Engineer: The target is peptidyl-tRNA hydrolase from Candidatus Marsarchaeota.

Target sequence: MDTDYKQVIVVRKDLKLGCGKIAAQVAHASLGSYLECLKLKPEWVTRWKEKGWKKVVTRVLSESEIPPLIEQSKKLNVPFFIVYDAGLTQIPPNTLTCVGFGPAPSDIIDKITGHLKLL

Starting minibinder sequence: GDEELVTVTITIRYTDGVIKVSLDLDDDEVDDDNFEKLFELIDRALFEALEQFDLSGDSERTFTVTIDLDDDSVTFN

Predicted starting complex, target first:
Amino acid sequence: MDTDYKQVIVVRKDLKLGCGKIAAQVAHASLGSYLECLKLKPEWVTRWKEKGWKKVVTRVLSESEIPPLIEQSKKLNVPFFIVYDAGLTQIPPNTLTCVGFGPAPSDIIDKITGHLKLL
Amino acid sequence: GDEELVTVTITIRYTDGVIKVSLDLDDDEVDDDNFEKLFELIDRALFEALEQFDLSGDSERTFTVTIDLDDDSVTFN
Repeated sequence: MDTDYKQVIVVRKDLKLGCGKIAAQVAHASLGSYLECLKLKPEWVTRWKEKGWKKVVTRVLSESEIPPLIEQSKKLNVPFFIVYDAGLTQIPPNTLTCVGFGPAPSDIIDKITGHLKLL
Repeated sequence: GDEELVTVTITIRYTDGVIKVSLDLDDDEVDDDNFEKLFELIDRALFEALEQFDLSGDSERTFTVTIDLDDDSVTFN
């Protein structure tokens, strides 16, 4: 049985960002999470690349849904990366906009994000 | 109509072993139906920019990328 691998990005849809800005934030989170995973779990990155770079974008409706995901990711040793708005717009600096998780084995990362709805 | 073009500015900064990335878009009016396509093209552009980036010392480089949503093209300027 081949182990499936994926990266999951979680977006704060409650911020009501435009589609283009969401795409940019998601790409940033994807890269940041990839780099963390390359440092901490390089074998997962290798396997994920070999299997086609699968990425899934999900959403939450409040910032309070994020800390439990991060705590579970830490428990399961899944690398992650948090994206903050740098204050380049009228939004206050350090606004959390999204989080990237993995790449990781799908059965592991589903324990973190499998309950979330797609964006 | 003309081609639907999105300009993305990608800045990669490498300082003291840390890579930082900044992405900026000029077009806030992208249709929700184009989200997945735009994400995939920005993602491709970002990884291509990183592959071109020289990590031999502290540096910063800005890439200007044109994305054409009509033909799925990514062009570095």

Analyst: Every structure and every effect on binding here is a computed prediction, not a measurement.

Engineer: What does p.Phe35Gln/p.Ile42Lys do in the binder's helix?

Analyst: It is predicted to impair binding. In the starting design, binder Phe35 sits among the target's Cys19, Ile22, Ala23, Val57 and Leu119, while binder Ile42 rests on target Ala23 and Ala27. The variant cannot be placed reliably, so its contacts are unknown. An amide and a charge probably suit this nonpolar surface poorly, though their effects cannot be separated.

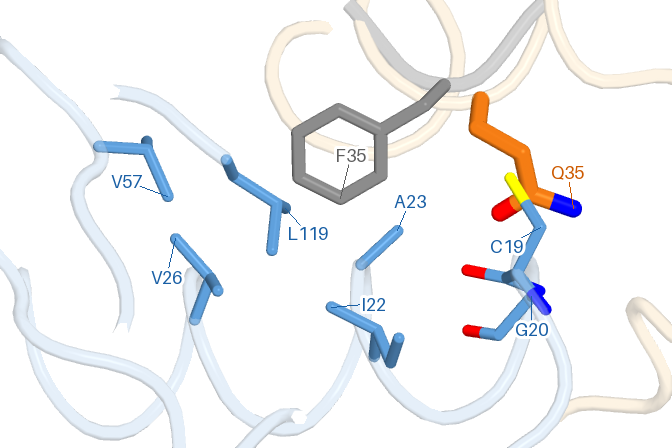
Binder p.Phe35Gln is laid onto the earlier design's pose, with the old side chain gray, the new one orange, and target residues including Cys19, Ile22 and Leu119 blue. The close-ups each come from a single predicted structure, whose polar contacts are dashed; the description keeps to bonds found in a majority of the models.

Engineer: How about p.Asp32Thr/p.Phe39Tyr, in the same helix?

Analyst: This variant scores below the starting design. Binder Asp32 only grazes target Cys19, whereas binder Phe39 lies against target Val26, Ala27, Lys55 and Val57. Tyrosine may bring a hydroxyl into a mostly nonpolar spot, but the new arrangement is too uncertain to confirm that.

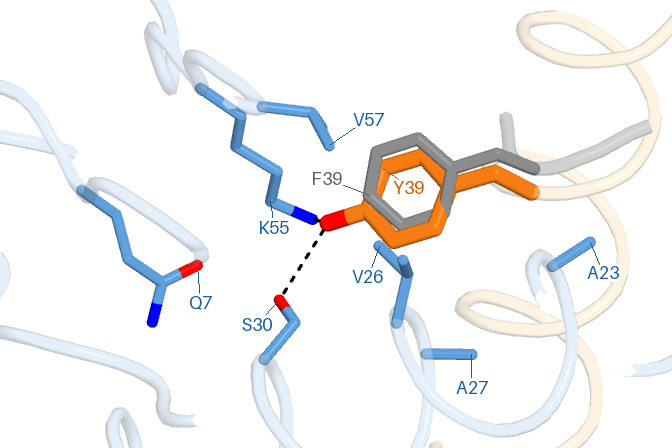
Binder p.Phe39Tyr is shown with target Val26, Ala27, Lys55 and Val57.

Engineer: And p.Asp32Gly/p.Phe35Arg?

Analyst: It underperforms the start in silico, with no dependable docking. Arginine would put a charge in the hydrophobic patch that binder Phe35 occupies, and glycine may loosen the beginning of the helix. Either could contribute.

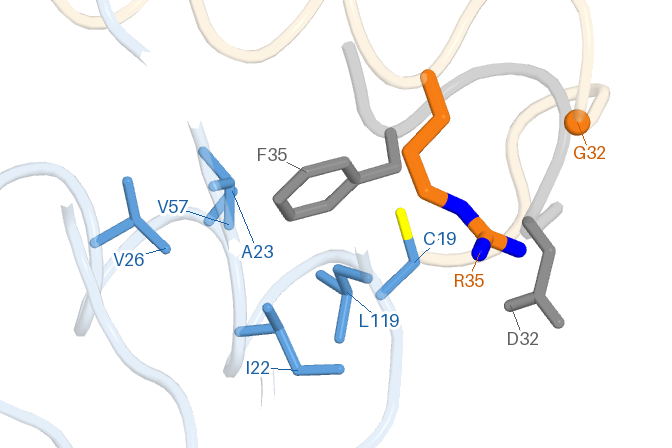
Binder p.Asp32Gly/p.Phe35Arg appears with target Cys19, Ile22, Ala23 and Leu119.

Engineer: What if both positions become leucine, p.Asp32Leu/p.Phe35Leu?

Analyst: That is a predicted loss against the start, and the bound geometry is unresolved. Leucine is hydrophobic but lacks phenylalanine's broad, flat ring, so greasiness alone may not satisfy the patch around target Ile22. The accompanying replacement leaves that reading tentative.

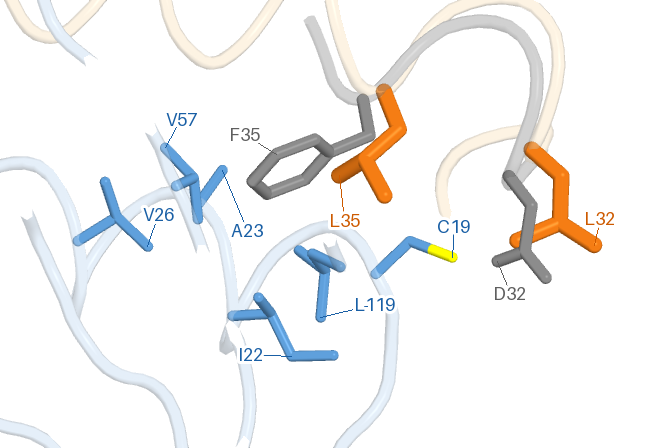
Binder p.Asp32Leu/p.Phe35Leu is drawn with target Cys19, Ile22, Val57 and Leu119.

Engineer: What does p.Phe35His do alone?

Analyst: It scores below the starting design, and here one replacement is responsible. No trustworthy placement emerges. Histidine keeps a flat ring, but a smaller and more polar one, which presumably makes a poorer partner for target Ile22 and Leu119.

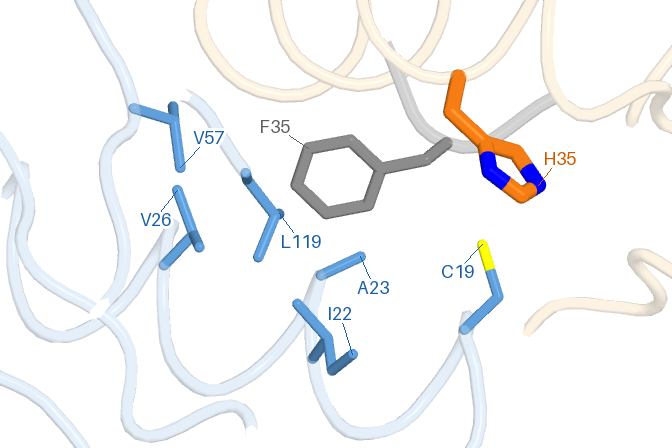
Target Cys19, Ile22, Ala23 and Leu119 are shown around binder p.Phe35His.

Engineer: How does p.Phe35Met/p.Phe47Leu fare?

Analyst: It is predicted to impair binding relative to the start. Binder Phe47, farther along the helix, normally meets target Leu31, Tyr34 and Trp53, so the variant removes rings from two separate patches. Its own contacts cannot be read with confidence, but the aliphatic substitutes may fill those patches less well.

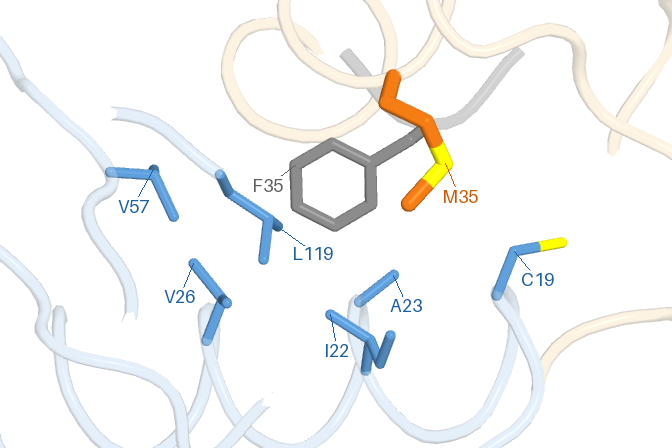
Binder p.Phe35Met is shown beside target Cys19, Ile22, Val57 and Leu119.

Engineer: Suppose a phenylalanine and a leucine trade places, p.Phe35Leu/p.Leu46Phe?

Analyst: The swap underperforms the start in silico. Binder Leu46, also helical, lies on target Ala27 and Leu31, and where the variant would sit is unclear. The ring may be missed at binder position 35, be too bulky at 46, or both.

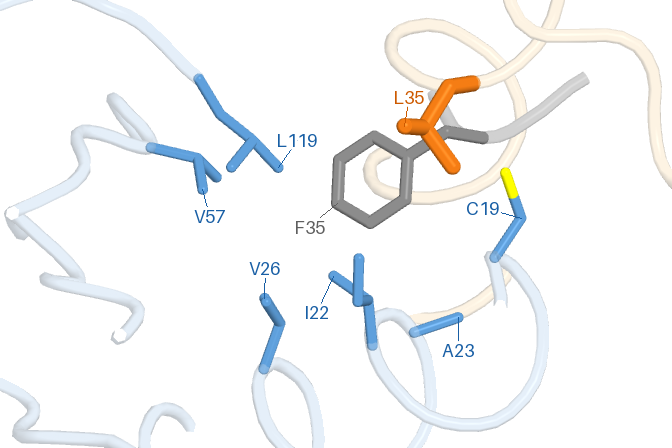
Binder p.Phe35Leu appears with target Cys19, Ile22, Ala23 and Leu119.

Engineer: What about p.Phe39Asp/p.Phe47Leu?

Analyst: A predicted loss, so the start remains the best design so far. No reliable complex is obtained. Aspartate could in principle pair with target Lys55, but burying its charge beside target Val26 and Val57 is probably costly, and the ring facing target Trp53 is gone too.

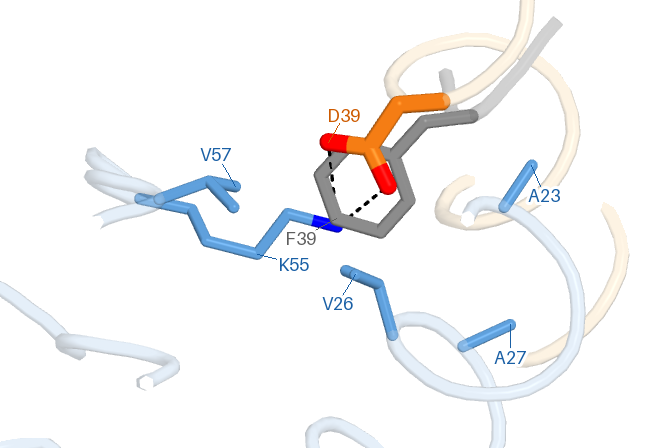
Binder p.Phe39Asp is drawn with target Val26, Ala27, Lys55 and Val57.

Engineer: What comes of p.Asp28Glu/p.Leu50Tyr, in a loop and the helix respectively?

Analyst: A large predicted gain, making this the best design so far, with both replacements carried forward. Binder Leu50 reaches only target Leu35, while Tyr50 spans target Leu31 and Leu35. In the binder's loop, Asp28 has no lasting contact and Glu28 just brushes target Gly18. Elsewhere, binder Ile42 picks up target Ala24, and binder Phe39 loses target Val57. A broad ring covering both leucines is the likelier explanation, though neither replacement is tested alone.

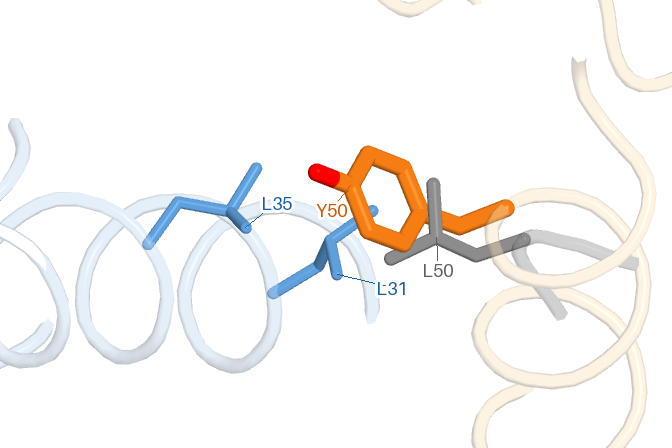
Binder p.Leu50Tyr is shown with target Leu31 and Leu35.

Engineer: On that background, what does p.Asp43Ser/p.Phe47Trp do in the helix?

Analyst: It scores about level with the best design so far and is not kept. Binder Asp43 forms a salt bridge with target Lys55, whereas Ser43 merely skims target Ala27. Binder Trp47 retains target Leu31, Tyr34 and Trp53, but not the contact Phe47 now has with target Ser30. Binder Phe39 regains target Val57 as binder Leu38 leaves target Ala23. The salt bridge may be dispensable, unless opposing effects cancel.

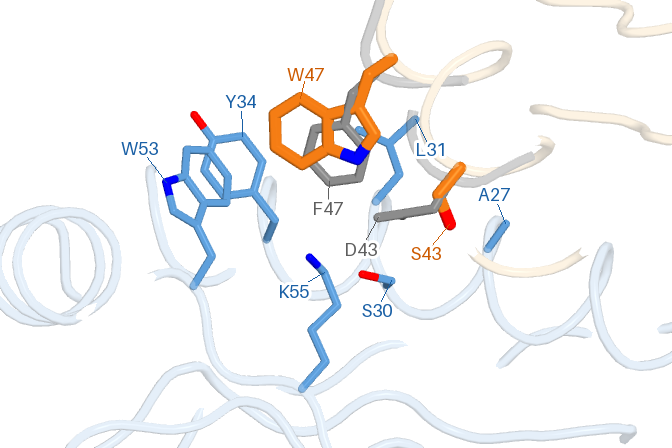
Binder p.Asp43Ser/p.Phe47Trp appears with target Ala27, Tyr34, Trp53 and Lys55.

Engineer: And p.Phe47Tyr/p.Tyr50Gln?

Analyst: This pair scores below the best design so far. Binder Tyr47 keeps the old ring's partners and adds hydrogen bonds to target Ser30, including its backbone. Binder Gln50 still reaches target Leu31 and Leu35, and among other shifts binder Phe39 loses target Ala27. The contacts alone do not explain the loss. Perhaps a polar amide covers leucines less well than a ring does, and the new hydrogen bonds only replace bonds to water.

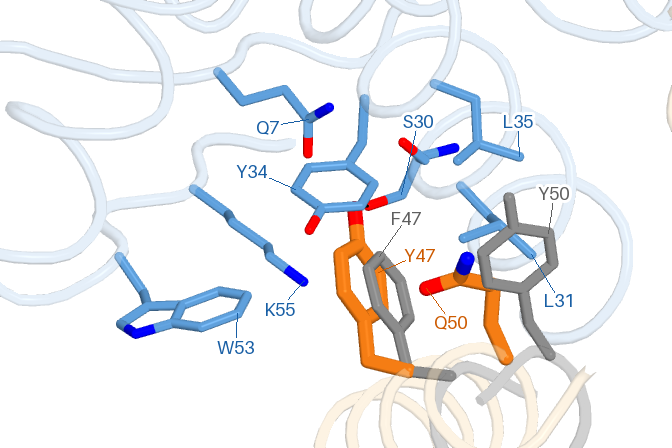
Binder p.Phe47Tyr/p.Tyr50Gln is drawn with target Ser30, Leu31, Tyr34, Leu35 and Trp53.

Engineer: How does p.Phe35His behave now that the binder carries Glu28 and Tyr50?

Analyst: It is predicted to impair binding here too. Binder Phe35 nestles against target Cys19, Ile22, Ala23 and Leu119, but His35 keeps only a glancing contact with that cysteine. Binder Phe39 leaves target Val26 and Ala27 for Ile22 and Leu119, as though filling the vacancy at the expense of its own site.

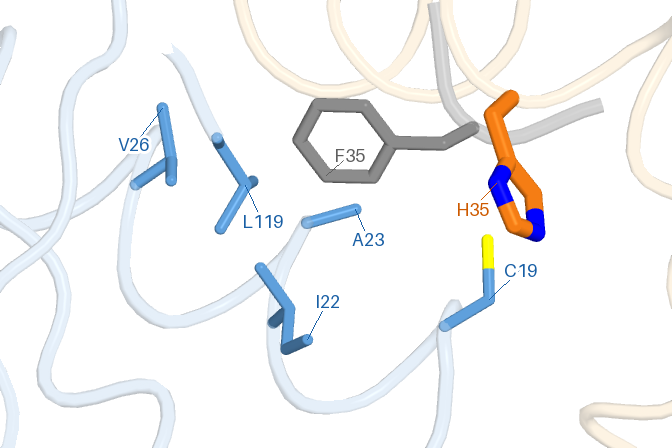
Binder p.Phe35His is shown with target Cys19, Ile22, Ala23, Val26 and Leu119.

Engineer: What about p.Leu23Ile/p.Asp31His, in the binder's second strand and a loop?

Analyst: Predicted binding is essentially unchanged, and neither is adopted. Binder Leu23 touches target Ala24 and His28, while Ile23 keeps only the alanine. Binder His31 gives up Asp31's faint contact with target Cys19. The lost contacts seem to matter little.

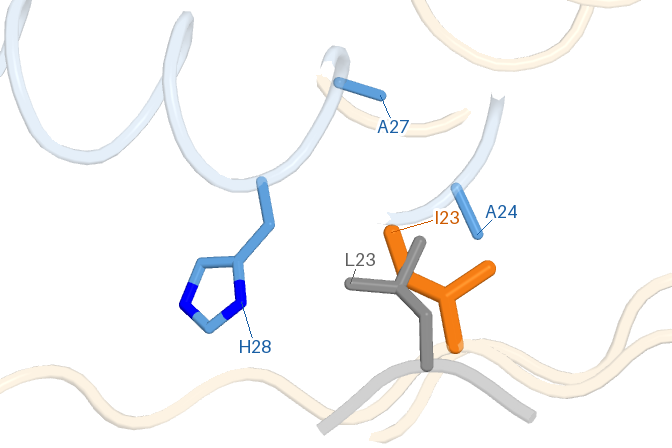
Binder p.Leu23Ile appears beside target Ala24, Ala27 and His28.

Engineer: What happens with p.Val21Arg/p.Phe39His, in that strand and the helix?

Analyst: It scores far below the best design so far. Binder Val21 normally leans on target His28, and binder Phe39 on target Val26 and Ala27, but the variant has no credible placement. Making both hydrophobic side chains polar or charged plausibly makes them harder to bury, though each one's share is unknown.

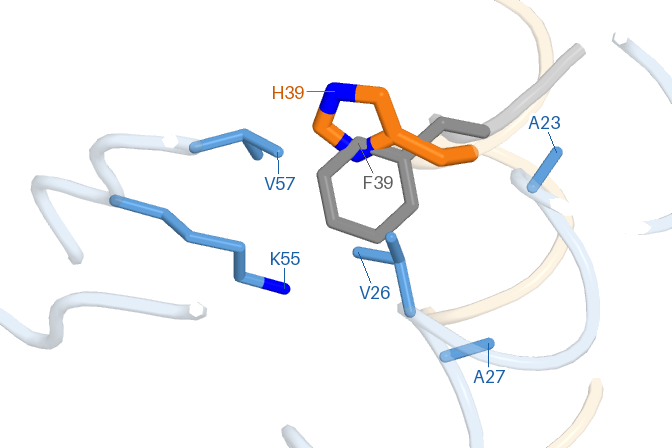
Binder p.Phe39His is drawn with target Ala23, Val26, Ala27 and Lys55.

Engineer: And p.Glu28Leu/p.Phe35Leu?

Analyst: It underperforms the best design so far in silico. Binder Leu28 trades a light touch on target Gly18 for equally light ones on Cys19 and Gly20. The binder's Leu35 hardly reaches target Cys19 and loses the ring's other partners. As with histidine, binder Phe39 abandons target Val26 and Ala27, here for Ile22, Val57 and Leu119. The repeated shift suggests that smaller side chains leave this patch underfilled.

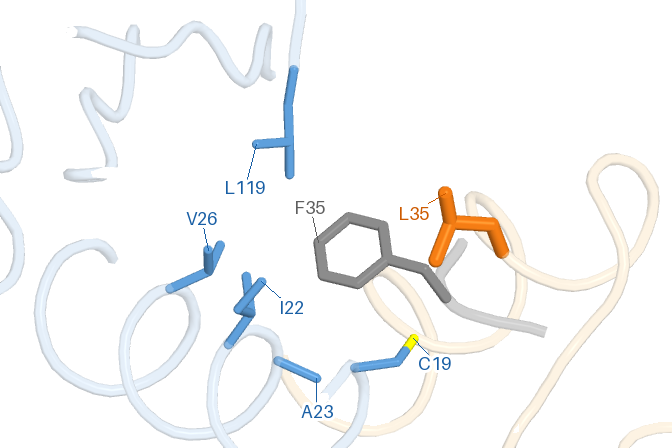
Target Cys19, Ile22, Val26 and Leu119 are shown around binder p.Phe35Leu.

Engineer: What does p.Phe39Ile do alone?

Analyst: It is predicted to improve binding and joins the best design so far. Where binder Phe39 lies on target Val26 and Ala27, Ile39 lies on target Ala23 and Val26. Binder Asp43 gains a hydrogen bond to target Ser30 and packing against Lys55. Binder Leu23, Phe35 and Ile42 lose target His28, Ala23 and Ala24 respectively. A compact side chain that stays nonpolar may let the helix seat better, a combination that tyrosine, aspartate and histidine do not offer.

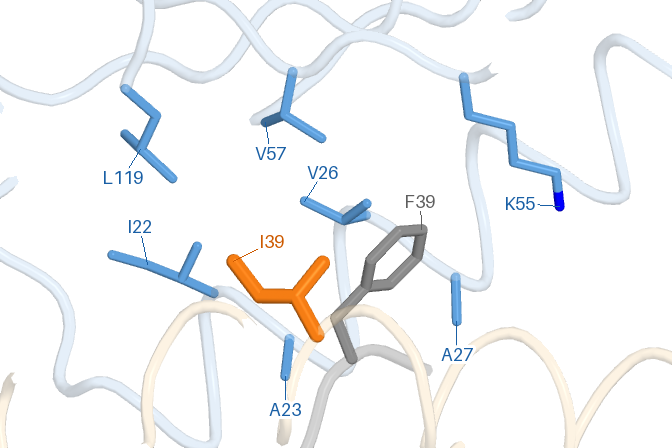
Binder p.Phe39Ile appears with target Ala23, Val26, Ala27 and Lys55.

Engineer: How about p.Ile42Ala/p.Asp43Val, a turn along the helix?

Analyst: The pair scores above the best design so far, and both are carried forward. Binder Ala42 keeps Ile42's contact with target Ala23. Binder Val43 gives up the salt bridge to target Lys55 and the hydrogen bond to Ser30, and instead fits against target Val26, Ala27, Ser30 and Lys55. Binder Leu23 also reaches target Ala27. Nonpolar packing may be worth more here than the polar bonds, and alanine may make room, but the credit cannot be divided.

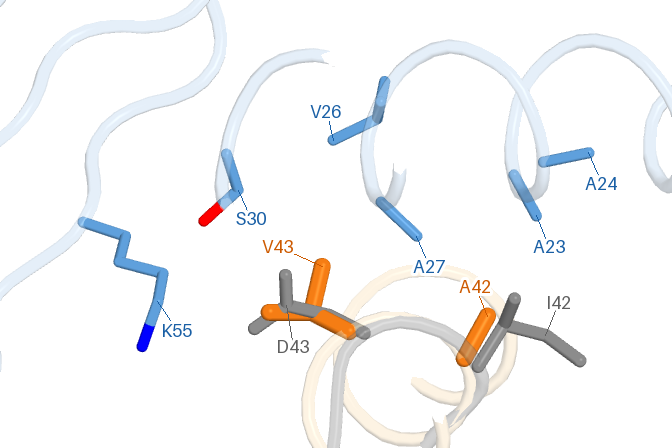
Binder p.Ile42Ala/p.Asp43Val is shown with target Ala23, Val26, Ala27, Ser30 and Lys55.

Engineer: What of p.Glu40Met/p.Glu51Asp, also in the helix?

Analyst: It is neutral in silico and is not retained. Neither binder glutamate has a persistent target partner. Binder Met40 adds packing against target Lys55, while binder Asp51 stays unengaged, so an extra contact need not bring a predicted gain.

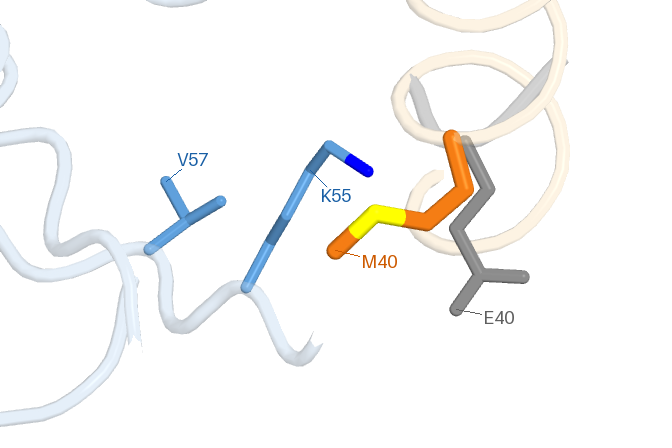
Binder p.Glu40Met is drawn with target Lys55 and Val57.

Engineer: And p.Val21Ile, in the second strand?

Analyst: It scores about the same as the best design so far, so valine stays. Binder Ile21 preserves the contact with target His28 and extends to target Leu31, while binder Leu23 regains that histidine. The extra carbon seems to be tolerated without clear benefit.

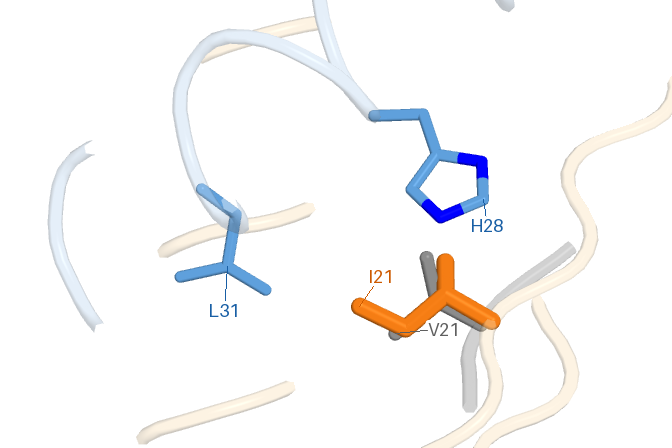
Binder p.Val21Ile appears beside target His28 and Leu31.

Engineer: Which design is best overall?

Analyst: The one carrying p.Asp28Glu/p.Phe39Ile/p.Ile42Ala/p.Asp43Val/p.Leu50Tyr. It scores far above the start, and its interface is predicted with confidence.

Its sequence: GDEELVTVTITIRYTDGVIKVSLDLDDEEVDDDNFEKLIELAVRALFEAYEQFDLSGDSERTFTVTIDLDDDSVTFN

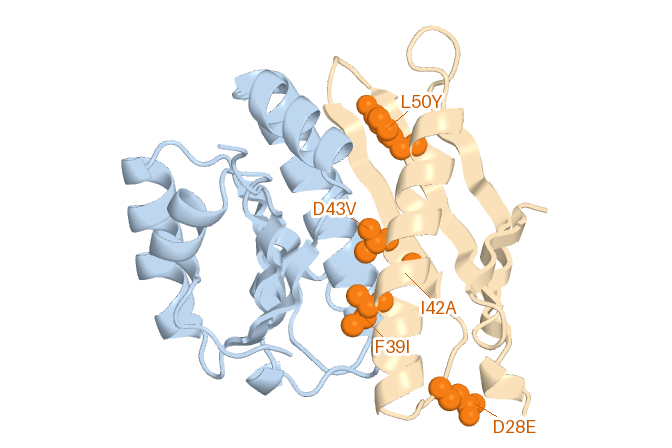
The whole final complex is shown with the target pale blue, the binder pale orange, and side chains that differ from the start as orange spheres.

Engineer: What does this target want from a binder?

Analyst: The predictions favor a largely nonpolar helix face laid along the target's helical stretch from Cys19 to Leu35, with aromatic rings at the ends and compact side chains between. At one end, binder Phe35 covers target Cys19, Ile22 and Leu119. At the other, binder Phe47 meets target Ser30, Leu31, Tyr34 and Trp53, with tryptophan apparently tolerated, and binder Tyr50 covers target Leu31 and Leu35.

In the middle, binder Ile39, Ala42 and Val43 suit the surface around target Ala23, Val26 and Ala27, although only the isoleucine's predicted benefit is isolated. Binder Leu38 and Leu46 complete that face. Alongside it, the binder's strand adds hydrophobic support through Val21, Leu23 and Leu25, while in its loop Val30 meets target Cys19 and Asp27 hydrogen-bonds to the backbone of target Gly20.

The predictions argue against replacing binder Phe35, since every variant that does so underperforms, even with another hydrophobic residue. Paired replacements also caution against polar or charged side chains at binder positions 21, 39 and 42, and against giving up the rings at 47 and 50. On this surface, they favor a close nonpolar fit over preserving a salt bridge or adding hydrogen bonds for their own sake.